Interviewer: What surface of the target does the binder cover?

Designer: Mostly β-strands of a bacterial DUF3574 domain-containing protein, plus nearby loops and one side of a helix. The binder's second strand pairs with an exposed target strand, and its helix lies against the sheet.

Interviewer: The target sequence is: MSGFACGEGGQRAVQEMVYFGTDTPSGSVTPEDWTRFLTETVTPRFPEGLSVWQASGQWRAASGVMVNEPTYILSLIHPGNATTDKAMRDILSSYKTRFHQEAVLRVSSAVCTSL

The starting 76-residue minibinder is: GRRRRRKRDYRFEYKKRVGGQPITAIVDYNVEIDEDDDDDEVAAKVAAAQARAEEWAEQFAESLEEQLEREAREQQ

This is the structural model for those sequences.
């Protein structure tokens, strides 16, 4: 995996993309639920900034059937240290517990940021 | 007797290269384990979760690869 380098003035960081499914055993994660989760759980851990949007997600359920569901996507950038990794893990764990999710997909990439 | 079920968190990591860029797909999975499960039963449940997680990570990487190919064509 050699070859990752930032140009002059760039700093190494980690970009996270997290895919949160919205189907629940009792219904769905509502826009109000999502907003509360962001405000109470995500923003306190990453107050510097984040982006969110909604998309359609596909994944294979335990039954083997492909499932389509509305999905919230969280995007943010952090320094890639143990503290921010733990913050990410806590966010994912909280979501799974609160909304009874079986699994959450997190995609981490090395990126360069400018000053 | 009484039965207790516990959810155990597993973290499955998959390193992929998409368009030459390394990414790490991480699936945080809650696997339900019964207190009465023996080691073989636990292993089977974890293996099933791992298989589903790996498939999800592969589907994601394939979708991202297709997106990058489409964008490359748009620049011609």
């Amino acid at each position: 995996m050699s070859g990752f380098a930032c140009g002059e003035g760039g700093q190494r960081a980690v970009q996270e993309m997290v895919y949160f499914g919205t189907d629940t055993p009792s219904g769905s994660v509502t826009p109000e639920d999502w907003t509360r989760f962001l405000t109470e759980t995500v923003t306190p851990r990453f107050p510097e900034g984040l982006s969110v949007w909604q998309a359609s997600g596909q994944w294979r359920a335990a039954s083997g059937v492909m499932v389509n569901e509305p999905t919230y996507i969280l995007s943010l950038i952090h320094p890639g240290n143990a503290t921010t990794d733990k913050a990410m893990r806590d966010i994912l764990s909280s979501y799974k517990t609160r909304f009874h999710q079986e699994a959450v997909l997190r995609v981490s990439s090395a990126v360069c940021t400018s000053l | 007797g009484r039965r207790r079920r516990r959810k155990r968190d597993y973290r499955f990591e998959y390193k992929k290269r998409v368009g030459g860029q390394p990414i790490t797909a991480i699936v945080d999975y809650n696997v339900e384990i019964d207190e009465d499960d023996d080691d073989d039963e636990v292993a089977a449940k974890v293996a099933a979760a791992q298989a589903r997680a790996e498939e999800w990570a592969e589907q994601f990487a394939e979708s991202l690869e297709e997106q990058l190919e489409r964008e490359a064509r748009e620049q011609q």

What evidence are we discussing?

Designer: All structures and binding outcomes here are computed predictions, not measurements. Each mutant is built on and compared with the incumbent, the best design so far.

Interviewer: Binder I23, on the second strand, rests against target V107. Does the I23M mutant bind less well than the incumbent?

Designer: No, it is predicted to bind about as well. Methionine also meets V107, so either hydrophobic side chain seems to serve. The starting design stays.

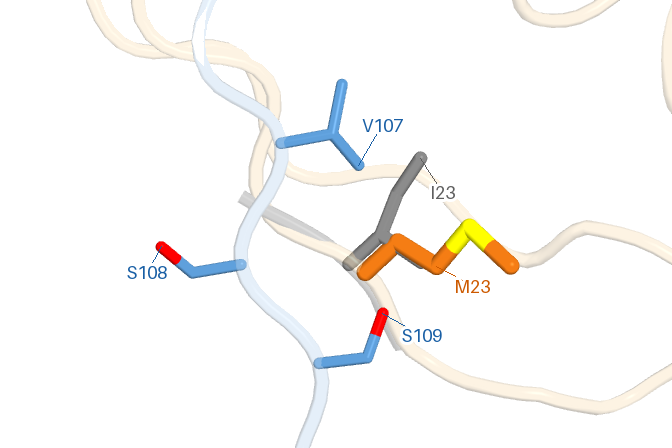
I23M beside target V107, S108 and S109, with the old side chain gray, the new one orange and target residues blue. Only one of the repeated predictions is pictured each time, with dashes for its possible hydrogen bonds; the description keeps to bonds found in a majority of the models.

Interviewer: Binder Y29 hydrogen-bonds to target E102 and lies against it and A103, while E55, on the binder's helix, salt-bridges target R60. Were the binder to carry Y29E and E55M, how would it fare?

Designer: Likely far worse, with no reliable bound arrangement predicted. Glutamate could repel E102, and methionine cannot keep the salt bridge; either may be responsible.

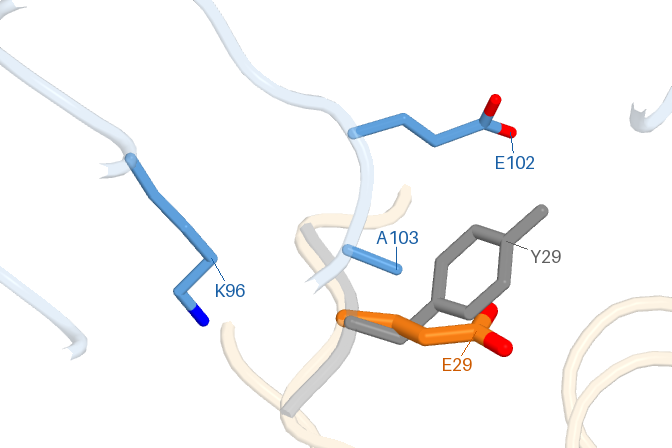
Y29E with target K96, E102 and A103.

Interviewer: Binder T24 pairs backbones with target S108, and the binder's helical W56 covers target W59, A103, V104 and L105. Give me a call on T24Q with W56F: keep, cut, or indifferent?

Designer: Cut; predicted binding worsens greatly, and the binder's placement is uncertain. A smaller ring may cover that hydrophobic patch poorly, though losing strand-favoring threonine could also matter.

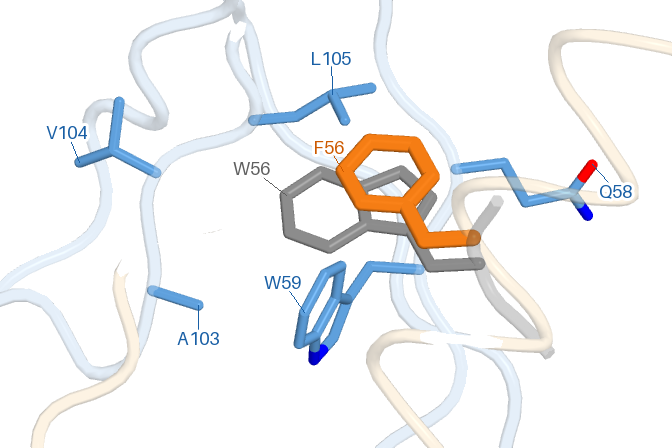
W56F with target W59, A103, V104 and L105.

Interviewer: Binder Q21, on the second strand, hydrogen-bonds to the backbone of target A110. Evaluate Q21W: better binder, worse binder, or equivalent?

Designer: A much worse binder in the prediction, with no dependable docking. Tryptophan probably sacrifices that hydrogen bond and may be too bulky here.

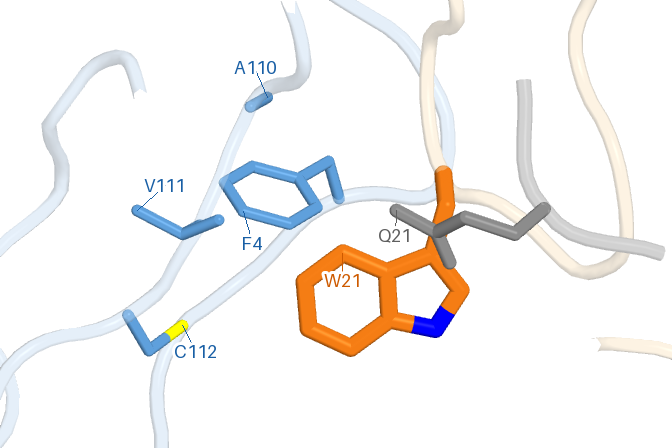
Q21W with target F4, A110, V111 and C112.

Interviewer: Binder D28 touches target L92 and K96 and pairs backbones with V104; binder F60 sits against target Y19, L105 and V107. If D28V, Y29N, E55Y and F60W were the only differences, would binding remain the same?

Designer: No, it is expected to fall sharply, and no trustworthy complex emerges. Two acids near positive target residues disappear and three aromatic positions change, so the cause cannot be isolated.

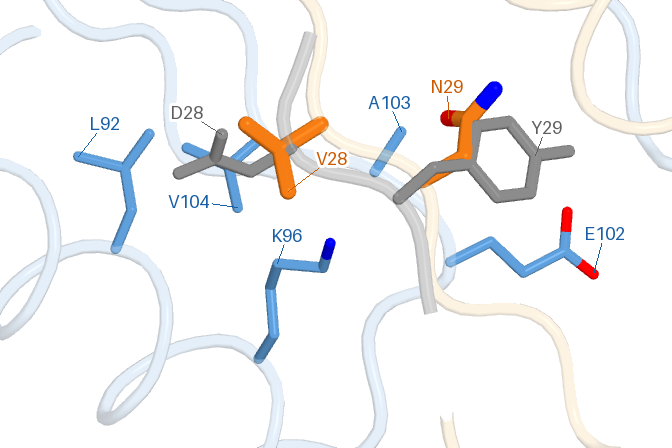
D28V and Y29N with target L92, K96, E102, A103 and V104.

Interviewer: Binder E13, on the first strand, has no lasting target contact. Up, down, or flat: binding after E13T?

Designer: Flat, as modelled. Threonine makes no lasting contact either, which probably explains it. The substitution is not retained.

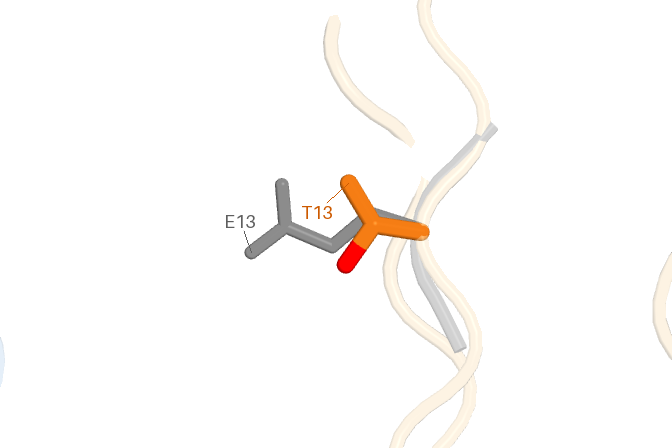
E13T, with no target residue near enough to draw.

Interviewer: Binder A25 grazes target L105, R106 and V107, and binder N30 pairs backbones with target E102. Does a mutant with A25F and N30D, plus Y29A and W56R at those aromatic contacts, bind less well?

Designer: Yes, less well by prediction. F25 reaches target V107 and D30 salt-bridges target K96, but A29 keeps only A103, R56 hardly meets the hydrophobic patch, and binder I23 loses V107. Removing the two aromatics plausibly outweighs the gains.

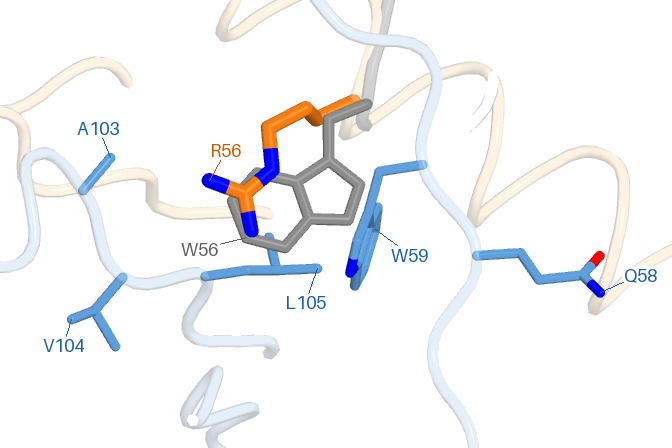
W56R with target W59, A103, V104 and L105.

Interviewer: Binder V27 skims target A103 through L105, binder R52 touches target A62 and salt-bridges E102, and binder Q59 brushes target W59 and M66. With V27L, Y29I, R52K and Q59E, how would the binder fare?

Designer: Likely far worse; the prediction cannot place it reliably. Disturbing both Y29 and R52, the side chains holding target E102, is one possible reason.

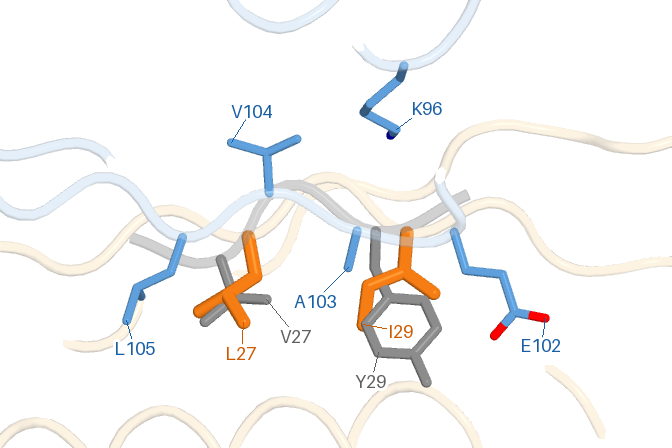
Y29I and V27L with target E102, A103, V104 and L105.

Interviewer: Binder D9 salt-bridges target K96, while binder I26 lies against target R106 and pairs with its backbone. Your call on D9E and I26V, together with D28E and Y29R further along the paired strand?

Designer: Cut; computed binding is far poorer, without a credible bound structure. Y29R is the most drastic chemically, but the subtler changes in length could also spoil the fit.

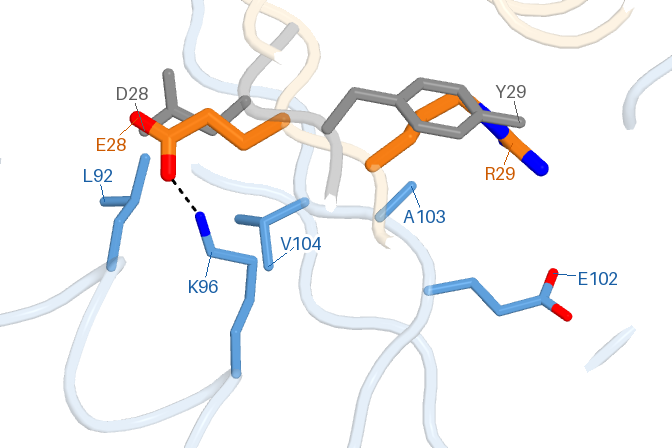
D28E and Y29R with target L92, K96, E102, A103 and V104.

Interviewer: R52Q replaces the binder's salt-bridge partner for target E102, and F60M its ring against target Y19, L105 and V107. Better binder, worse, or equivalent?

Designer: Predicted to be much worse, with its position unresolved. Glutamine lacks the charge and methionine is more flexible than the ring, but their effects cannot be separated.

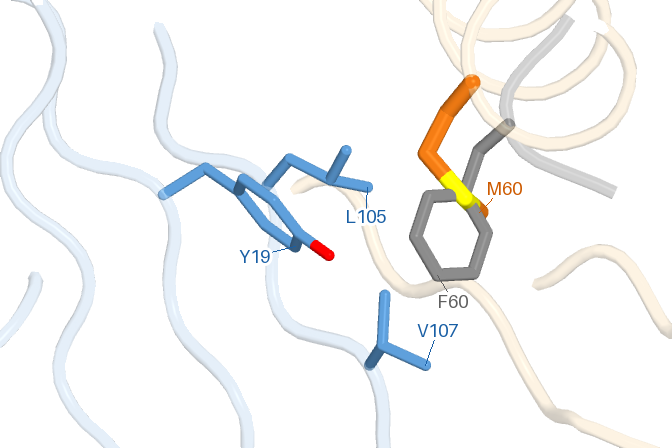
F60M with target Y19, L105 and V107.

Interviewer: V27F enlarges a binder residue that just skims the target strand, and Y29V removes the ring against target E102 and A103. With only those differences, would binding remain the same?

Designer: No, it would decrease steeply in the model, leaving no convincing complex. Crowding at binder position 27 or loss of the tyrosine contacts could explain it.

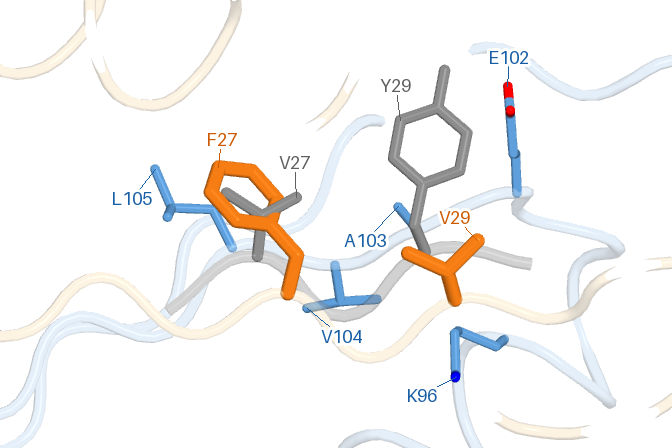
Y29V and V27F with target E102, A103, V104 and L105.

Interviewer: Binder K7 has no stable contact, I23 and A25 lie by target V107, and binder N30 holds target E102 through the backbone. Up, down, or flat after K7L, I23M, A25F and N30D?

Designer: Up, by prediction, and all four enter the new incumbent. L7 has no stable contact, M23 keeps target V107, and F25 covers L105 and V107. D30 retains the backbone bond and adds packing and a salt bridge with target K96. The added hydrophobic coverage and charge pairing are plausible causes, although this mutant isolates neither.

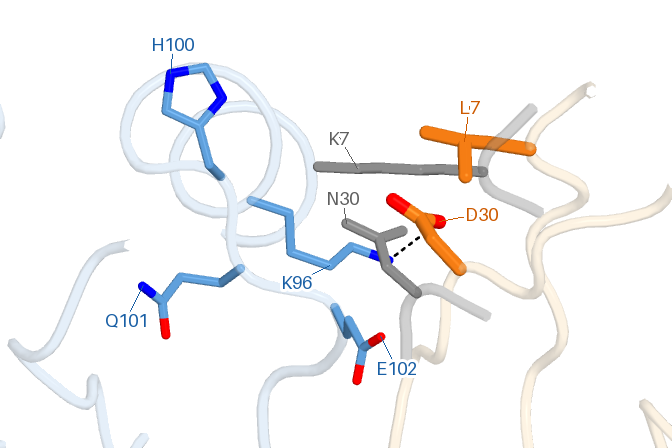
N30D and K7L, shown with target K96, H100, Q101 and E102.

Interviewer: Binder D9 pairs with the charge of target K96, and binder Q59 now just grazes target R60. Does the D9N, Q59R mutant bind less well than the incumbent?

Designer: No, it is predicted to bind better, and both carry forward. N9 largely releases K96, while binder D28 salt-bridges that lysine and settles against target L92. R59 hydrogen-bonds to target Q58 and leans on M66. Either arginine's reach or the rearrangement around K96 could account for it.

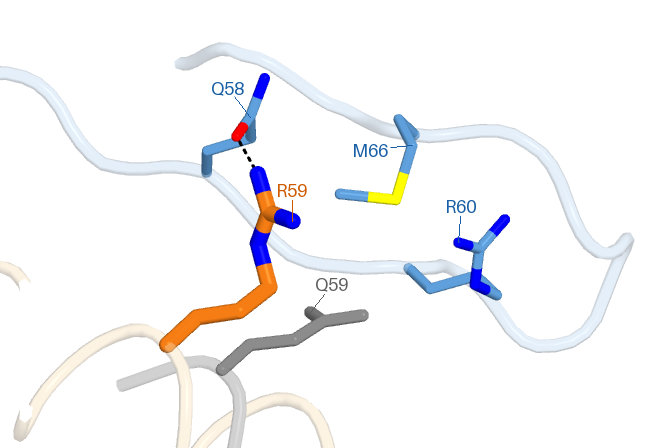
Q59R with target Q58, R60 and M66.

Interviewer: Binder D30 touches and salt-bridges target K96, besides its backbone bond to E102. Were the binder to carry D30S, how would it fare?

Designer: Likely worse, according to the prediction. Serine keeps the backbone bond and hydrogen-bonds to K96, but the salt bridges from binder positions 28 and 30 both vanish, and binder R11 leaves target R89. This single substitution suggests that the negative charge matters.

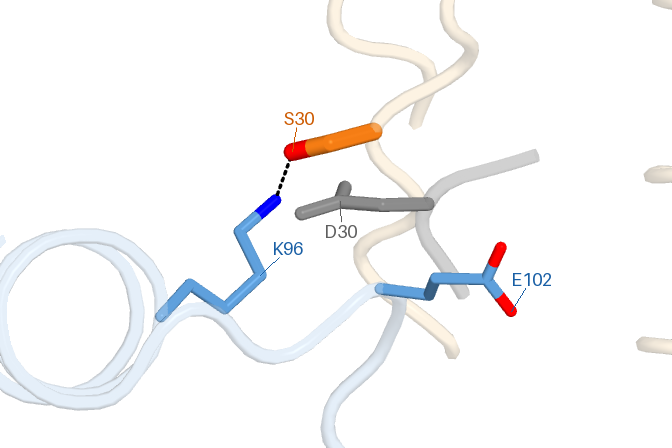
D30S with target K96 and E102.

Interviewer: Binder R17, on the first strand, has no persistent contact, while binder R59 engages target Q58 and M66. Keep, cut, or indifferent on R17V with R59H?

Designer: Indifferent; predicted binding is about flat, so the incumbent stays. V17 is likewise unengaged, H59 rests on target W59 instead, and binder R52 loses target A62. The ring's contact may offset what is lost.

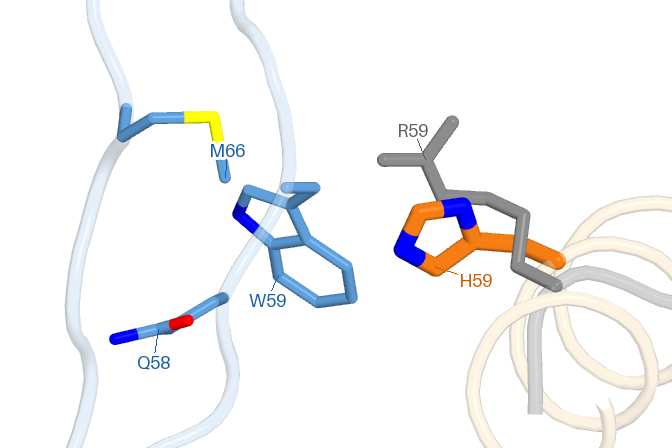
R59H with target Q58, W59 and M66.

Interviewer: In the incumbent, Y29 touches target E102 and A103, while D30, R52 and R59 engage target K96, A62, and Q58 with M66, respectively. Evaluate Y29F, D30A, R52K and R59E together.

Designer: A far worse binder, as computed. F29 keeps its neighbors and adds target A62, K52 retains A62, and E59 salt-bridges target R60, but A30 has only its backbone bond. Binder N9 gains a hydrogen bond to target K96, binder W56 trades target W59 for A62, and binder R11 loses target R89. Losing the acid at position 30 fits the D30S result, but may not explain so large a drop.

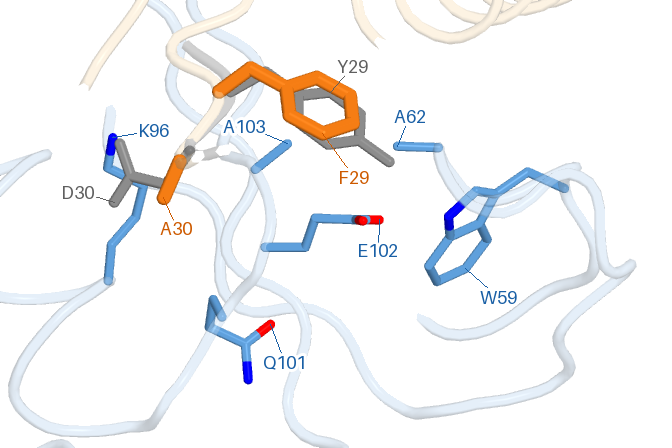
Y29F and D30A with target A62, K96, E102 and A103.

Interviewer: Binder D28 touches target L92, salt-bridges K96 and makes backbone hydrogen bonds with K96 and V104; binder R52 touches target A62. If D28S and R52N were the only differences, would binding hold steady?

Designer: No, it is expected to decrease. S28 hydrogen-bonds to K96 and keeps the backbone bonds, but loses the salt bridge and L92. N52 shifts to target R60, and binder R11 again loses target R89. Weaker charge pairing is a reasonable explanation, though R52N may contribute.

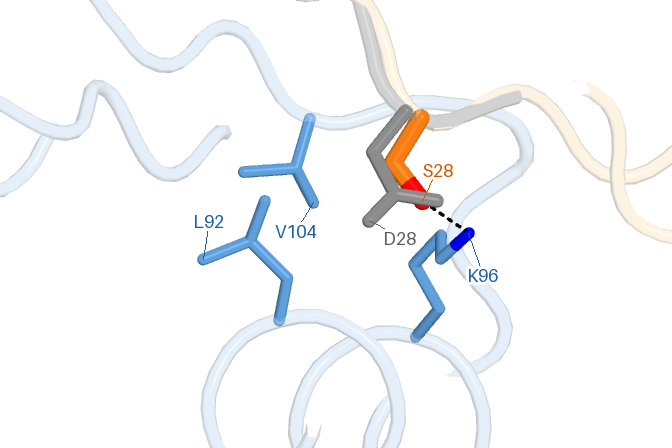
D28S with target L92, K96 and V104.

Interviewer: Binder T24 pairs with the backbone of target S108, and binder F25 covers target L105 and V107. Up, down, or flat after T24I and F25Q?

Designer: Down, in the prediction. I24 preserves the backbone bond, while Q25 keeps V107 but loses L105. A polar amide probably suits that hydrophobic surface less well, although T24I cannot be excluded.

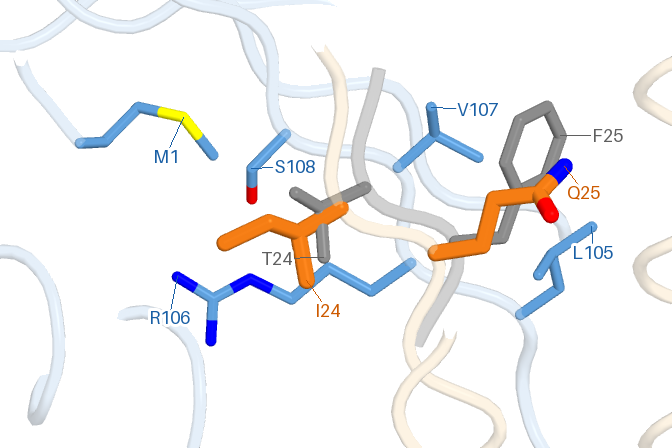
T24I and F25Q with target L105, R106, V107 and S108.

Interviewer: F60, on the binder's helix, now lies against target Y19 and L105. Does the F60V mutant bind less well?

Designer: No, modelled binding is better, and it becomes the incumbent. Valine keeps both contacts, and binder L64 gains one with target M17. A compact side chain may let the helix settle closer. That is compatible with the poor mutants carrying the larger tryptophan or methionine, though both have other substitutions.

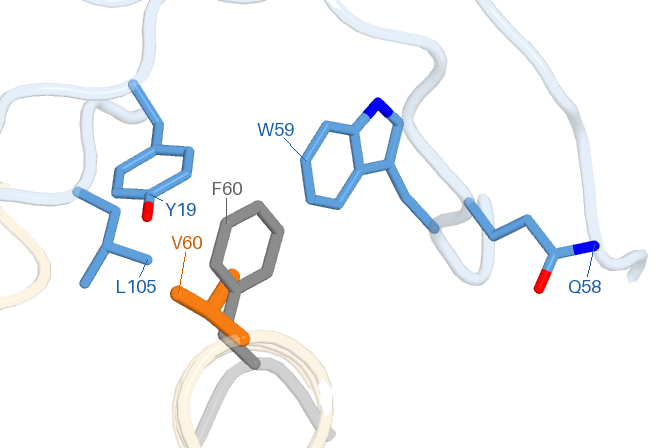
F60V with target Y19, Q58, W59 and L105.

Interviewer: Which design is best overall?

Designer: The one carrying K7L, D9N, I23M, A25F, N30D, Q59R and F60V. It is predicted to bind far better than the start, with a confidently modelled interface.

Its sequence is: GRRRRRLRNYRFEYKKRVGGQPMTFIVDYDVEIDEDDDDDEVAAKVAAAQARAEEWAERVAESLEEQLEREAREQQ

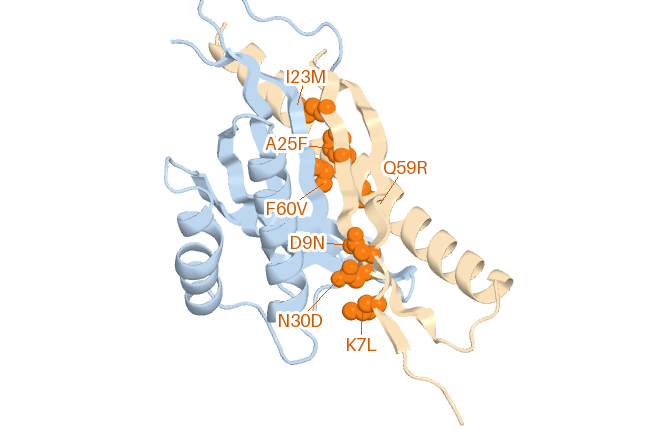
The final complex, with the target pale blue, the binder pale orange and side chains that differ from the start as orange spheres.

Interviewer: What does this target want from a binder?

Designer: The predictions favor a strand whose positions 24, 26, 28 and 30 pair backbones with target S108, R106, V104 and E102. They favor glutamine at binder position 21 to reach target A110, and aspartates at 28 and 30 around target K96, with the clearer evidence for 30.

They also favor hydrophobic cover over target L105 and V107: isoleucine or methionine at binder position 23, and phenylalanine at 25. On the binder's helix, the favored design has broad W56 over target A103 through L105, compact V60 by target Y19, and L64 on target M17. Binder E55 pairs with target R60, while position 59 appears to accept arginine or histidine.

The predictions discourage tryptophan at binder position 21 and removing the acids at 28 and 30. Every mutant replacing binder Y29, R52 or W56 also fares worse, so preserving them is prudent, although none is changed alone.